The starting design was a 72-residue helical minibinder, set against a MerR family transcriptional regulator from Enterococcaceae. Everything here is computational: structures and outcomes alike came from prediction, not from an assay.

Target: MYRIKKVSELTHISISTLRYYEELNLLTPSRTNTNYREYSEKDIEWINFIKRIKATGMSLKDIQLYSELRNKGDETILERMDMLDKQKSLLKEQMKAIQNDISFIEEKEEIYQKMLER

Starting design: ESFISQLLQRLREYDLSDDMSEAVAAILFAAADEDDEDEDELREEYEEFSRENPEAAQIAERIVAEVKAEEQ

Backbone model:
């Protein structure tokens, strides 16, 4: 079990942000007899998942919904997969837009290259 | 209803981006959380985050002032 300072060091997430995630019900650490937060290894794995899925651009609101579904257990696996699939589709659309922008720049570079060859 | 809960409710009313909302919330927790765990670390986070994001710090200060005014 880990105290919040150690969790912050391991996850590279500030103590204040970990407290904010608790207020959002993204984290539900247990408490010691002296009322200090303690985190399991599974809690750390979950925190790292939040960090990673957040990096894909999923909103905190959707991450909260995902967390609620996860807490209900295996009966929500299909719903959670659907949320991840939707996020994947958004990322694929972004990738296509980036590819189109690269093609636009390549066309302009080709025009200038032809100008230099004269 | 806790003080931090009132601050976060007011923060939602600002309709900020997720990134700005998270930055403001981190400052609010660092400055205003009444839980005594790791007070020294939270104070250091407050000073660092306020320096790194002055806009978020200004919004956090405004929210604190607004909520305190309503309590009186």

The binder's helix 2 lay along the target helix running from S16 to E23, with binder L8 reaching in from helix 1. An acidic binder loop faced target R3, R19, R31 and R37, while helix 3 met target K5 and S14 to S16. Mutations below are always the binder's.

## Variant 1: E45→A

For the E45→A variant, predicted binding to the target deteriorated sharply. E45, in helix 3, had rested against target S14 and I15 and hydrogen-bonded to S16 and the backbone of I15 and S16. Alanine's methyl group cannot accept hydrogen bonds, which may explain why no reliable complex emerged.

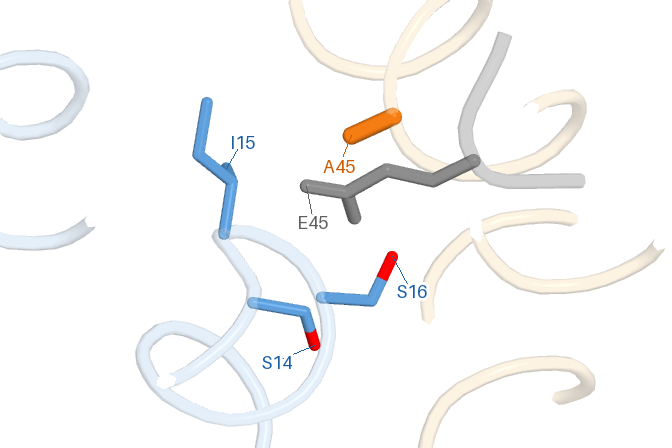
E45→A beside target S14, I15 and S16, with the old side chain gray, the new one orange and target residues blue. Here and below, any dashes link polar atoms that lie close in one sampled model; the description keeps to bonds found in a majority of the models.

## Variant 2: E22→Y/E45→S

E22→Y/E45→S was predicted to fall far short of the starting design. E22, in helix 2, had touched target T17 and Y20, hydrogen-bonded to Y21 and formed a salt bridge with K54. Tyrosine lacks that charge, and serine lacks E45's reach. The binder could not be placed with confidence, and either mutation might have been responsible.

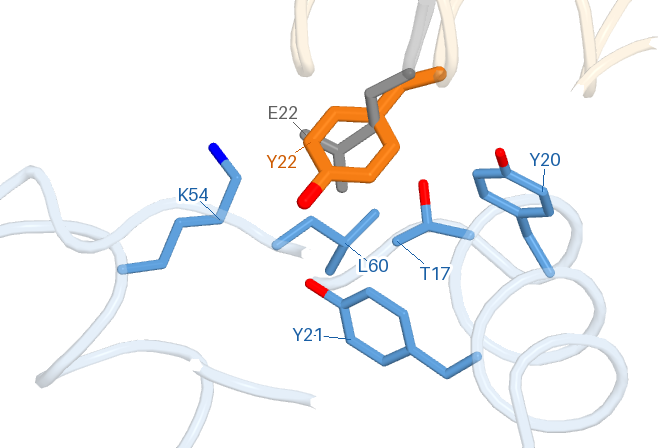
E22→Y with target T17, Y20, Y21, K54 and L60.

## Variant 3: E37→P/E41→I

In silico, E37→P/E41→I lowered the expected affinity. Loop residue E37 had paired with target R3 and R37, bonded to the R37 backbone and touched I4 and Y36; proline kept only Y36. In helix 3, I41 still met target I15 but lost the salt bridge to K5. Lost charge or a stiffer loop could have been the cause.

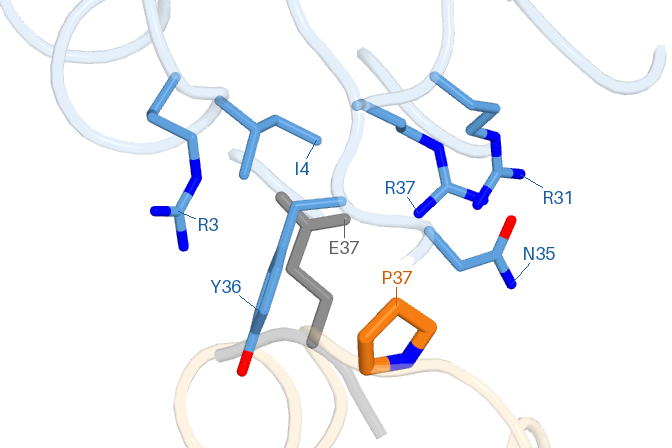
E37→P among target R3, I4, R31, N35, Y36 and R37.

## Variant 4: F49→H

The short version for F49→H: better predicted binding. F49, in helix 3, had leaned on target S14, whereas histidine hydrogen-bonded to S16. A ring with polar nitrogens plausibly suited this serine-bearing patch better. The mutation was carried forward into the best design so far.

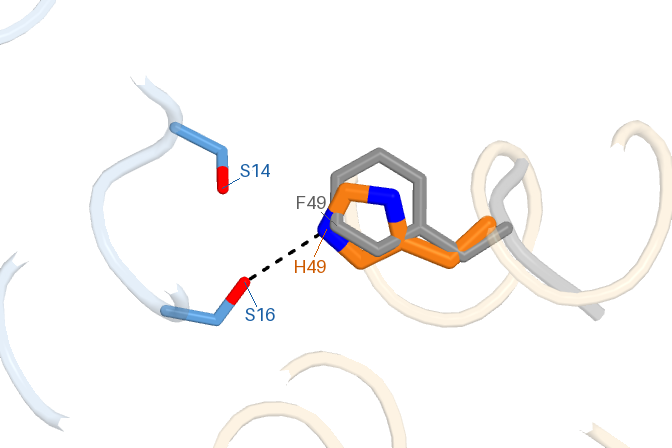
F49→H near target S14 and S16.

## Variant 5: E45→R

With E45→R, modelled binding weakened greatly. Arginine kept no lasting contact with target S14 to S16, and the interface shifted, bringing binder L11 and S21 against target Y20. Backbone NH groups need a hydrogen-bond acceptor, and arginine is a donor, a likely mismatch.

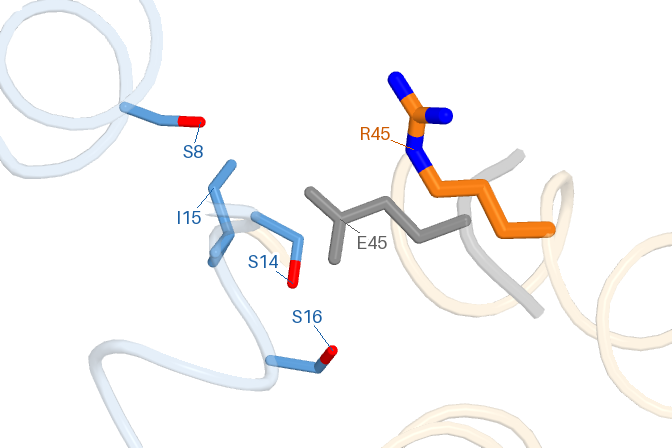
E45→R with target S8, S14, I15 and S16.

## Variant 6: E22→A/F29→Y

E22→A/F29→Y performed far below the best design so far in the prediction. Alanine gave up the bonds to target Y21 and K54 and only grazed S16 and T17. In helix 2, F29 had covered target S16, R19, Y20 and E23; tyrosine bonded to the R19 backbone but left Y20 and E23. Both losses could have mattered.

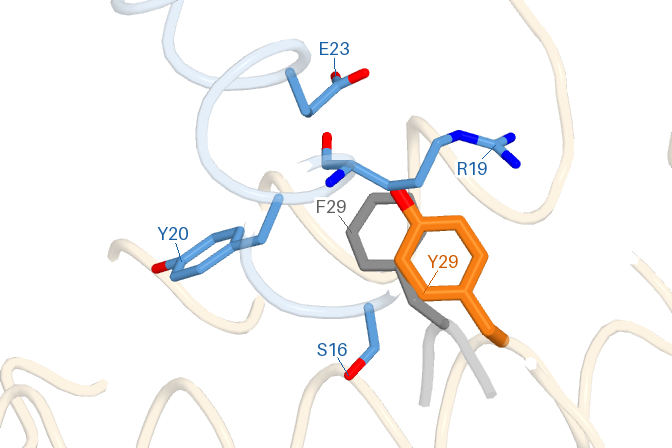
F29→Y with target S16, R19, Y20 and E23.

## Variant 7: D33→G/D35→N

D33→G/D35→N left the computed affinity about the same. These loop aspartates had formed salt bridges, D33 with target R19 and D35 with R31 and R37, and neither replacement held a contact. Exposed ion pairs compete with water, so these may have contributed little.

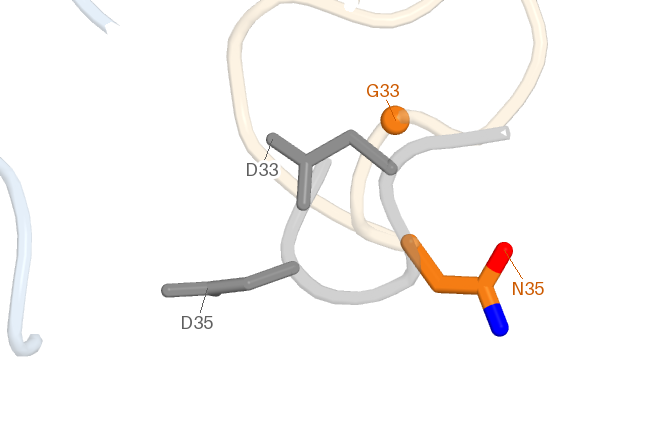
D33→G/D35→N, with the old binder laid onto the new pose and no target residue close enough to draw.

## Variant 8: E37→F/H49→Q

For E37→F/H49→Q, the prediction was much worse binding. F37 lost touch with target Y36 and R37, and Q49 did not keep histidine's hydrogen bond to S16. Glutamine is polar too, but its flexible chain may have placed that polarity less well.

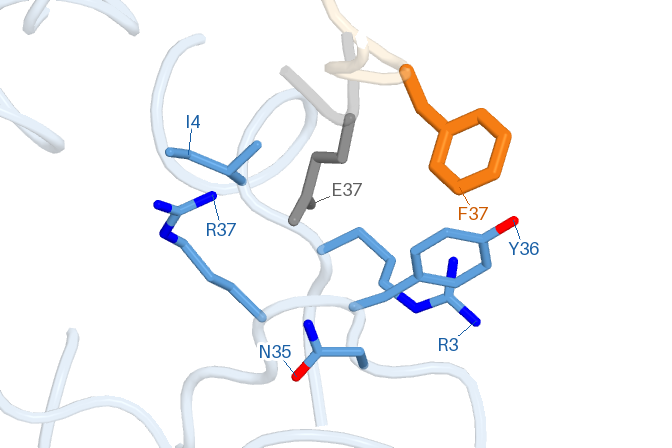
E37→F with target R3, I4, N35, Y36 and R37.

## Variant 9: E37→F

With E37→F alone, predicted binding persisted unchanged, although the contacts with target Y36 and R37 again disappeared. This pointed to H49→Q, alone or in combination, as the source of the previous drop.

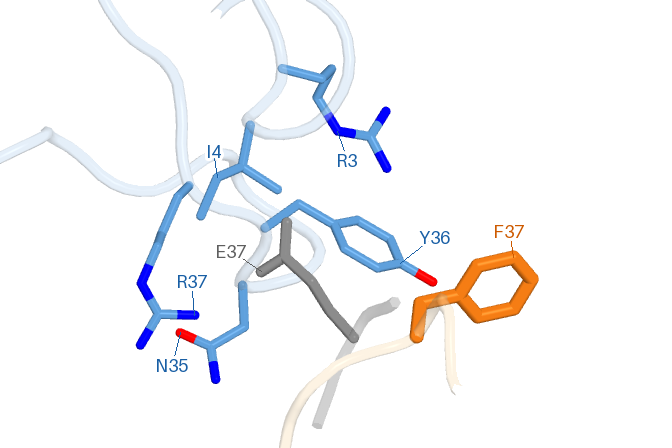
E37→F as a single mutation, with target R3, I4, N35, Y36 and R37.

## Variant 10: D33→E/E45→Q

D33→E/E45→Q was computed to trail the best design so far by a wide margin. E33 lost the salt bridge to target R19. Q45 still bonded to target S16 but lost I15 and S14. An amide cannot fully mimic a carboxylate's two accepting oxygens, though the loop mutation may have shared the blame.

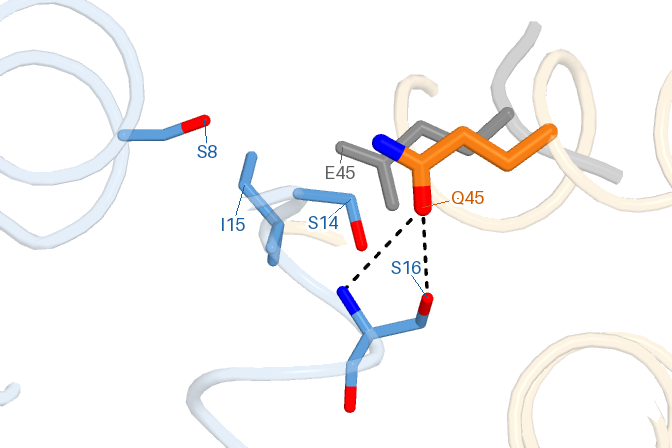
E45→Q with target S8, S14, I15 and S16.

## Variant 11: D33→E

In silico, D33→E by itself reduced the expected affinity, though less than the pair had. The bridge to target R19 vanished, as did those from binder D35 to target R31 and binder E37 to target R37. Variant 7 had shed these without penalty, so the contacts did not explain the decline.

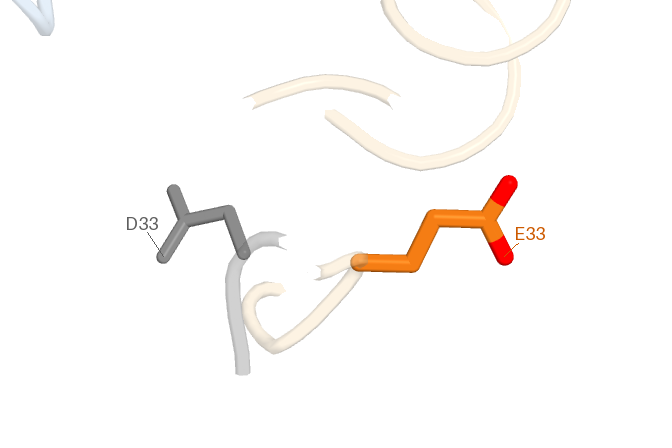
D33→E, with the old binder laid onto the new pose and no target residue near enough to show.

## Variant 12: F29→Q/E45→L

The verdict on F29→Q/E45→L: far worse predicted binding, with no trustworthy placement of the binder. Glutamine put a polar group where F29 had met target Y20 and its neighbours, while leucine offered no acceptor to I15 and S16. Their effects could not be separated.

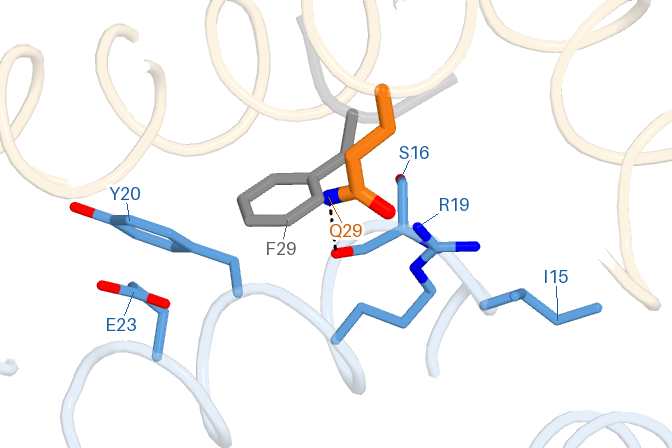
F29→Q with target I15, S16, R19, Y20 and E23.

## Variant 13: E37→K

For the E37→K variant, modelled binding held steady. Lysine gave up target R37, stayed against Y36 and hydrogen-bonded to the backbone of T34 and N35. Tolerance of even a reversed charge suggested that this loop position did not need an acid.

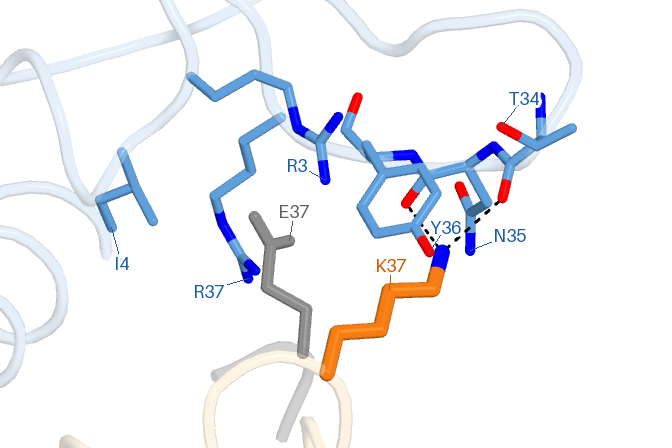
E37→K with target R3, I4, T34, N35, Y36 and R37.

## Variant 14: A25→K/A26→G

A25→K/A26→G was predicted to do much worse than the best design so far, and its docking was uncertain. In helix 2, A25 had nestled against target Y20, and the A26 backbone had bonded to S16. Lysine may have crowded this close approach, and glycine may have loosened the helix.

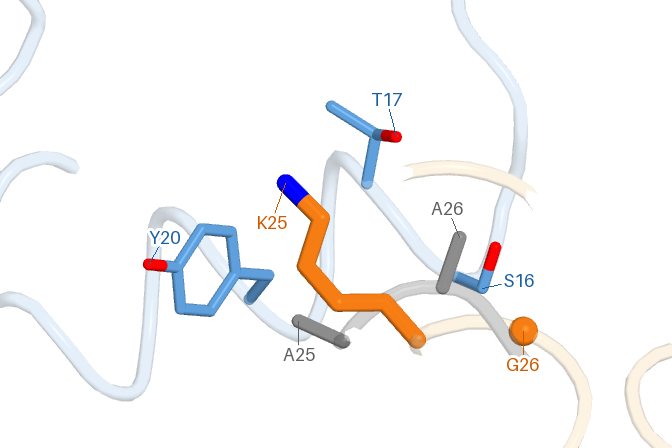
A25→K/A26→G with target S16, T17 and Y20.

## Variant 15: A25→G/E45→M

A25→G/E45→M cut the computed affinity steeply and gave no dependable pose. Glycine removed the methyl group facing target Y20. Methionine has glutamate's reach but no carboxylate for I15 and S16, which could have been enough to explain the result.

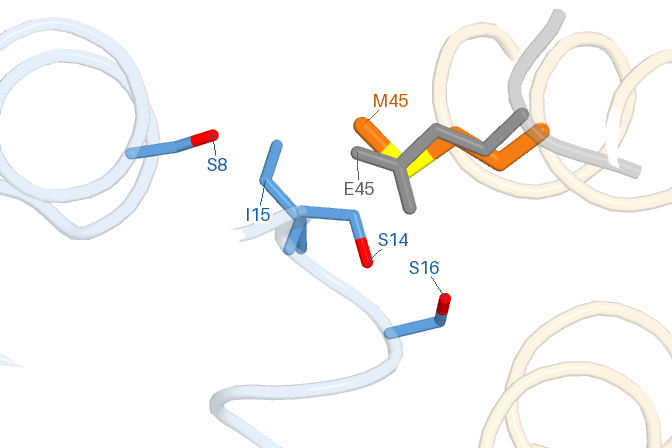
E45→M with target S8, S14, I15 and S16.

## Variant 16: F29→V/D33→S

In brief, F29→V/D33→S was predicted to bind better. Valine kept target S16, R19 and Y20 while releasing E23, and serine merely brushed R19. Binder L42 gained contact with target R19, although the A26 backbone bond to target S16 was lost. Smaller side chains may have let the surfaces settle together, but neither mutation was tested alone. Both joined H49 in the best design so far.

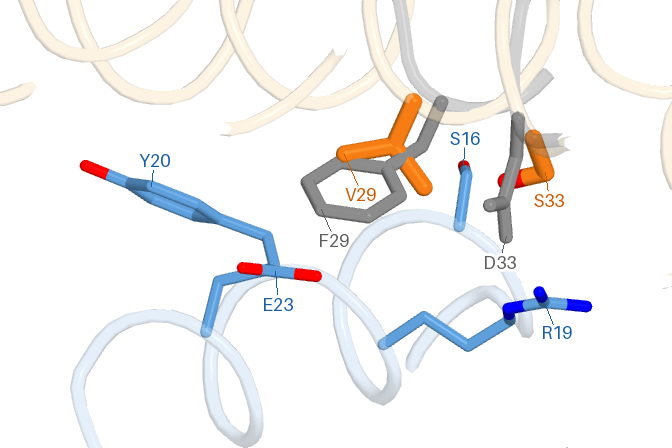
F29→V/D33→S with target S16, R19, Y20 and E23.

## Variant 17: A25→K

With A25→K, predicted binding fell off heavily. Lysine still touched target Y20 and even hydrogen-bonded to it, but binder E22 lost its bond to target Y21, and binder D18, in helix 2, lost one to the target's L60 backbone. The long side chain seemed to disrupt more than it added.

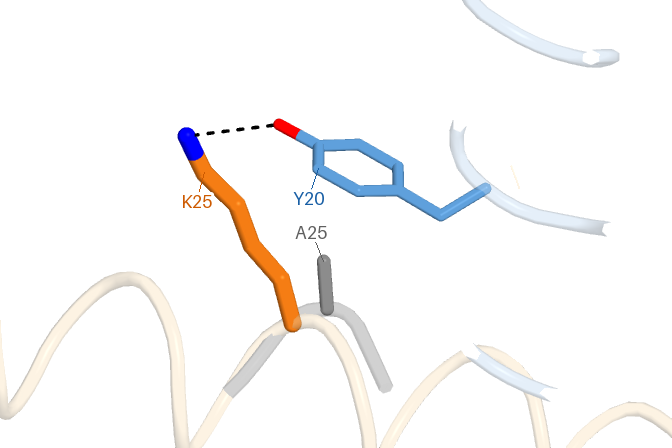
A25→K against target Y20.

## Variant 18: I4→V/E41→D

I4→V/E41→D was predicted to perform like the best design so far. In helix 1, valine settled against target E23, which isoleucine had only skimmed. D41 preserved the contact with target I15 and the salt bridge to K5, so a shorter acid apparently sufficed.

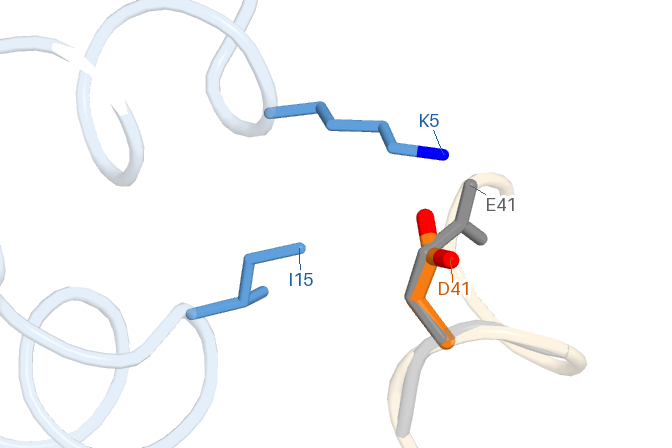
E41→D with target K5 and I15.

## Variant 19: D18→S/A30→L

In silico, D18→S/A30→L lowered the expected affinity substantially. Serine lost D18's hydrogen bond to the target's L60 backbone. Further along helix 2, leucine pressed on target S16, which alanine had hardly reached, while binder V29 lost target S16 and binder L42 lost target R19. The missing bond, crowding or both could have been responsible.

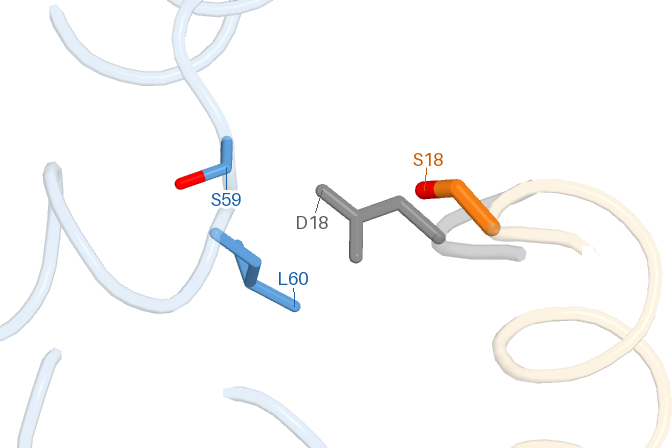
D18→S near target S59 and L60.

## The final design and what this target wants

The best design overall was variant 16, carrying F29→V/D33→S/F49→H. Its modelled interface was confident, and it was predicted to bind far better than the start.

Final design: ESFISQLLQRLREYDLSDDMSEAVAAILVAAASEDDEDEDELREEYEEHSRENPEAAQIAERIVAEVKAEEQ

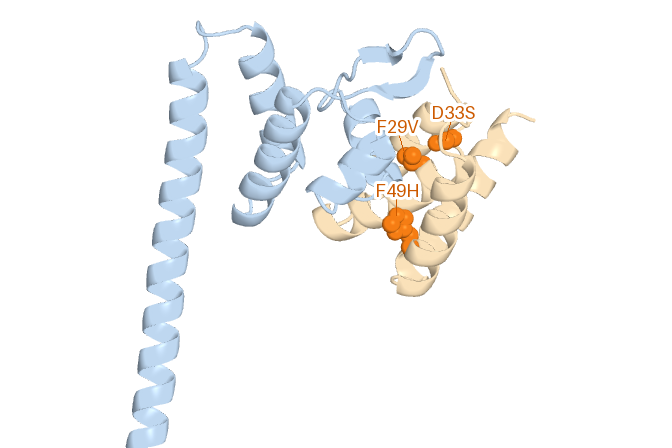
The whole final complex, with the target pale blue, the binder pale orange and side chains that differ from the start as orange spheres.

The predictions favored, above all, a carboxylate at binder position 45, facing the backbone of target I15 and S16. Every variant that replaced E45 fared far worse, including the single changes to alanine and arginine. Histidine at 49 supported the same patch through target S16.

Along helix 2, they favored compact nonpolar side chains against target Y20: alanine at 25, and valine at 29 when paired with serine at 33. Binder E22, reaching target Y21 and K54, and D18, reaching the L60 backbone, looked worth keeping, though neither was changed alone. The same held for an acid at 41, facing target K5.

The loop's salt bridges appeared largely dispensable, and position 37 tolerated phenylalanine or lysine. The predictions argued most clearly against removing the acid at 45, placing lysine at 25 or lengthening residue 33 to glutamate, and more tentatively against glutamine at 49 or extra bulk at 30.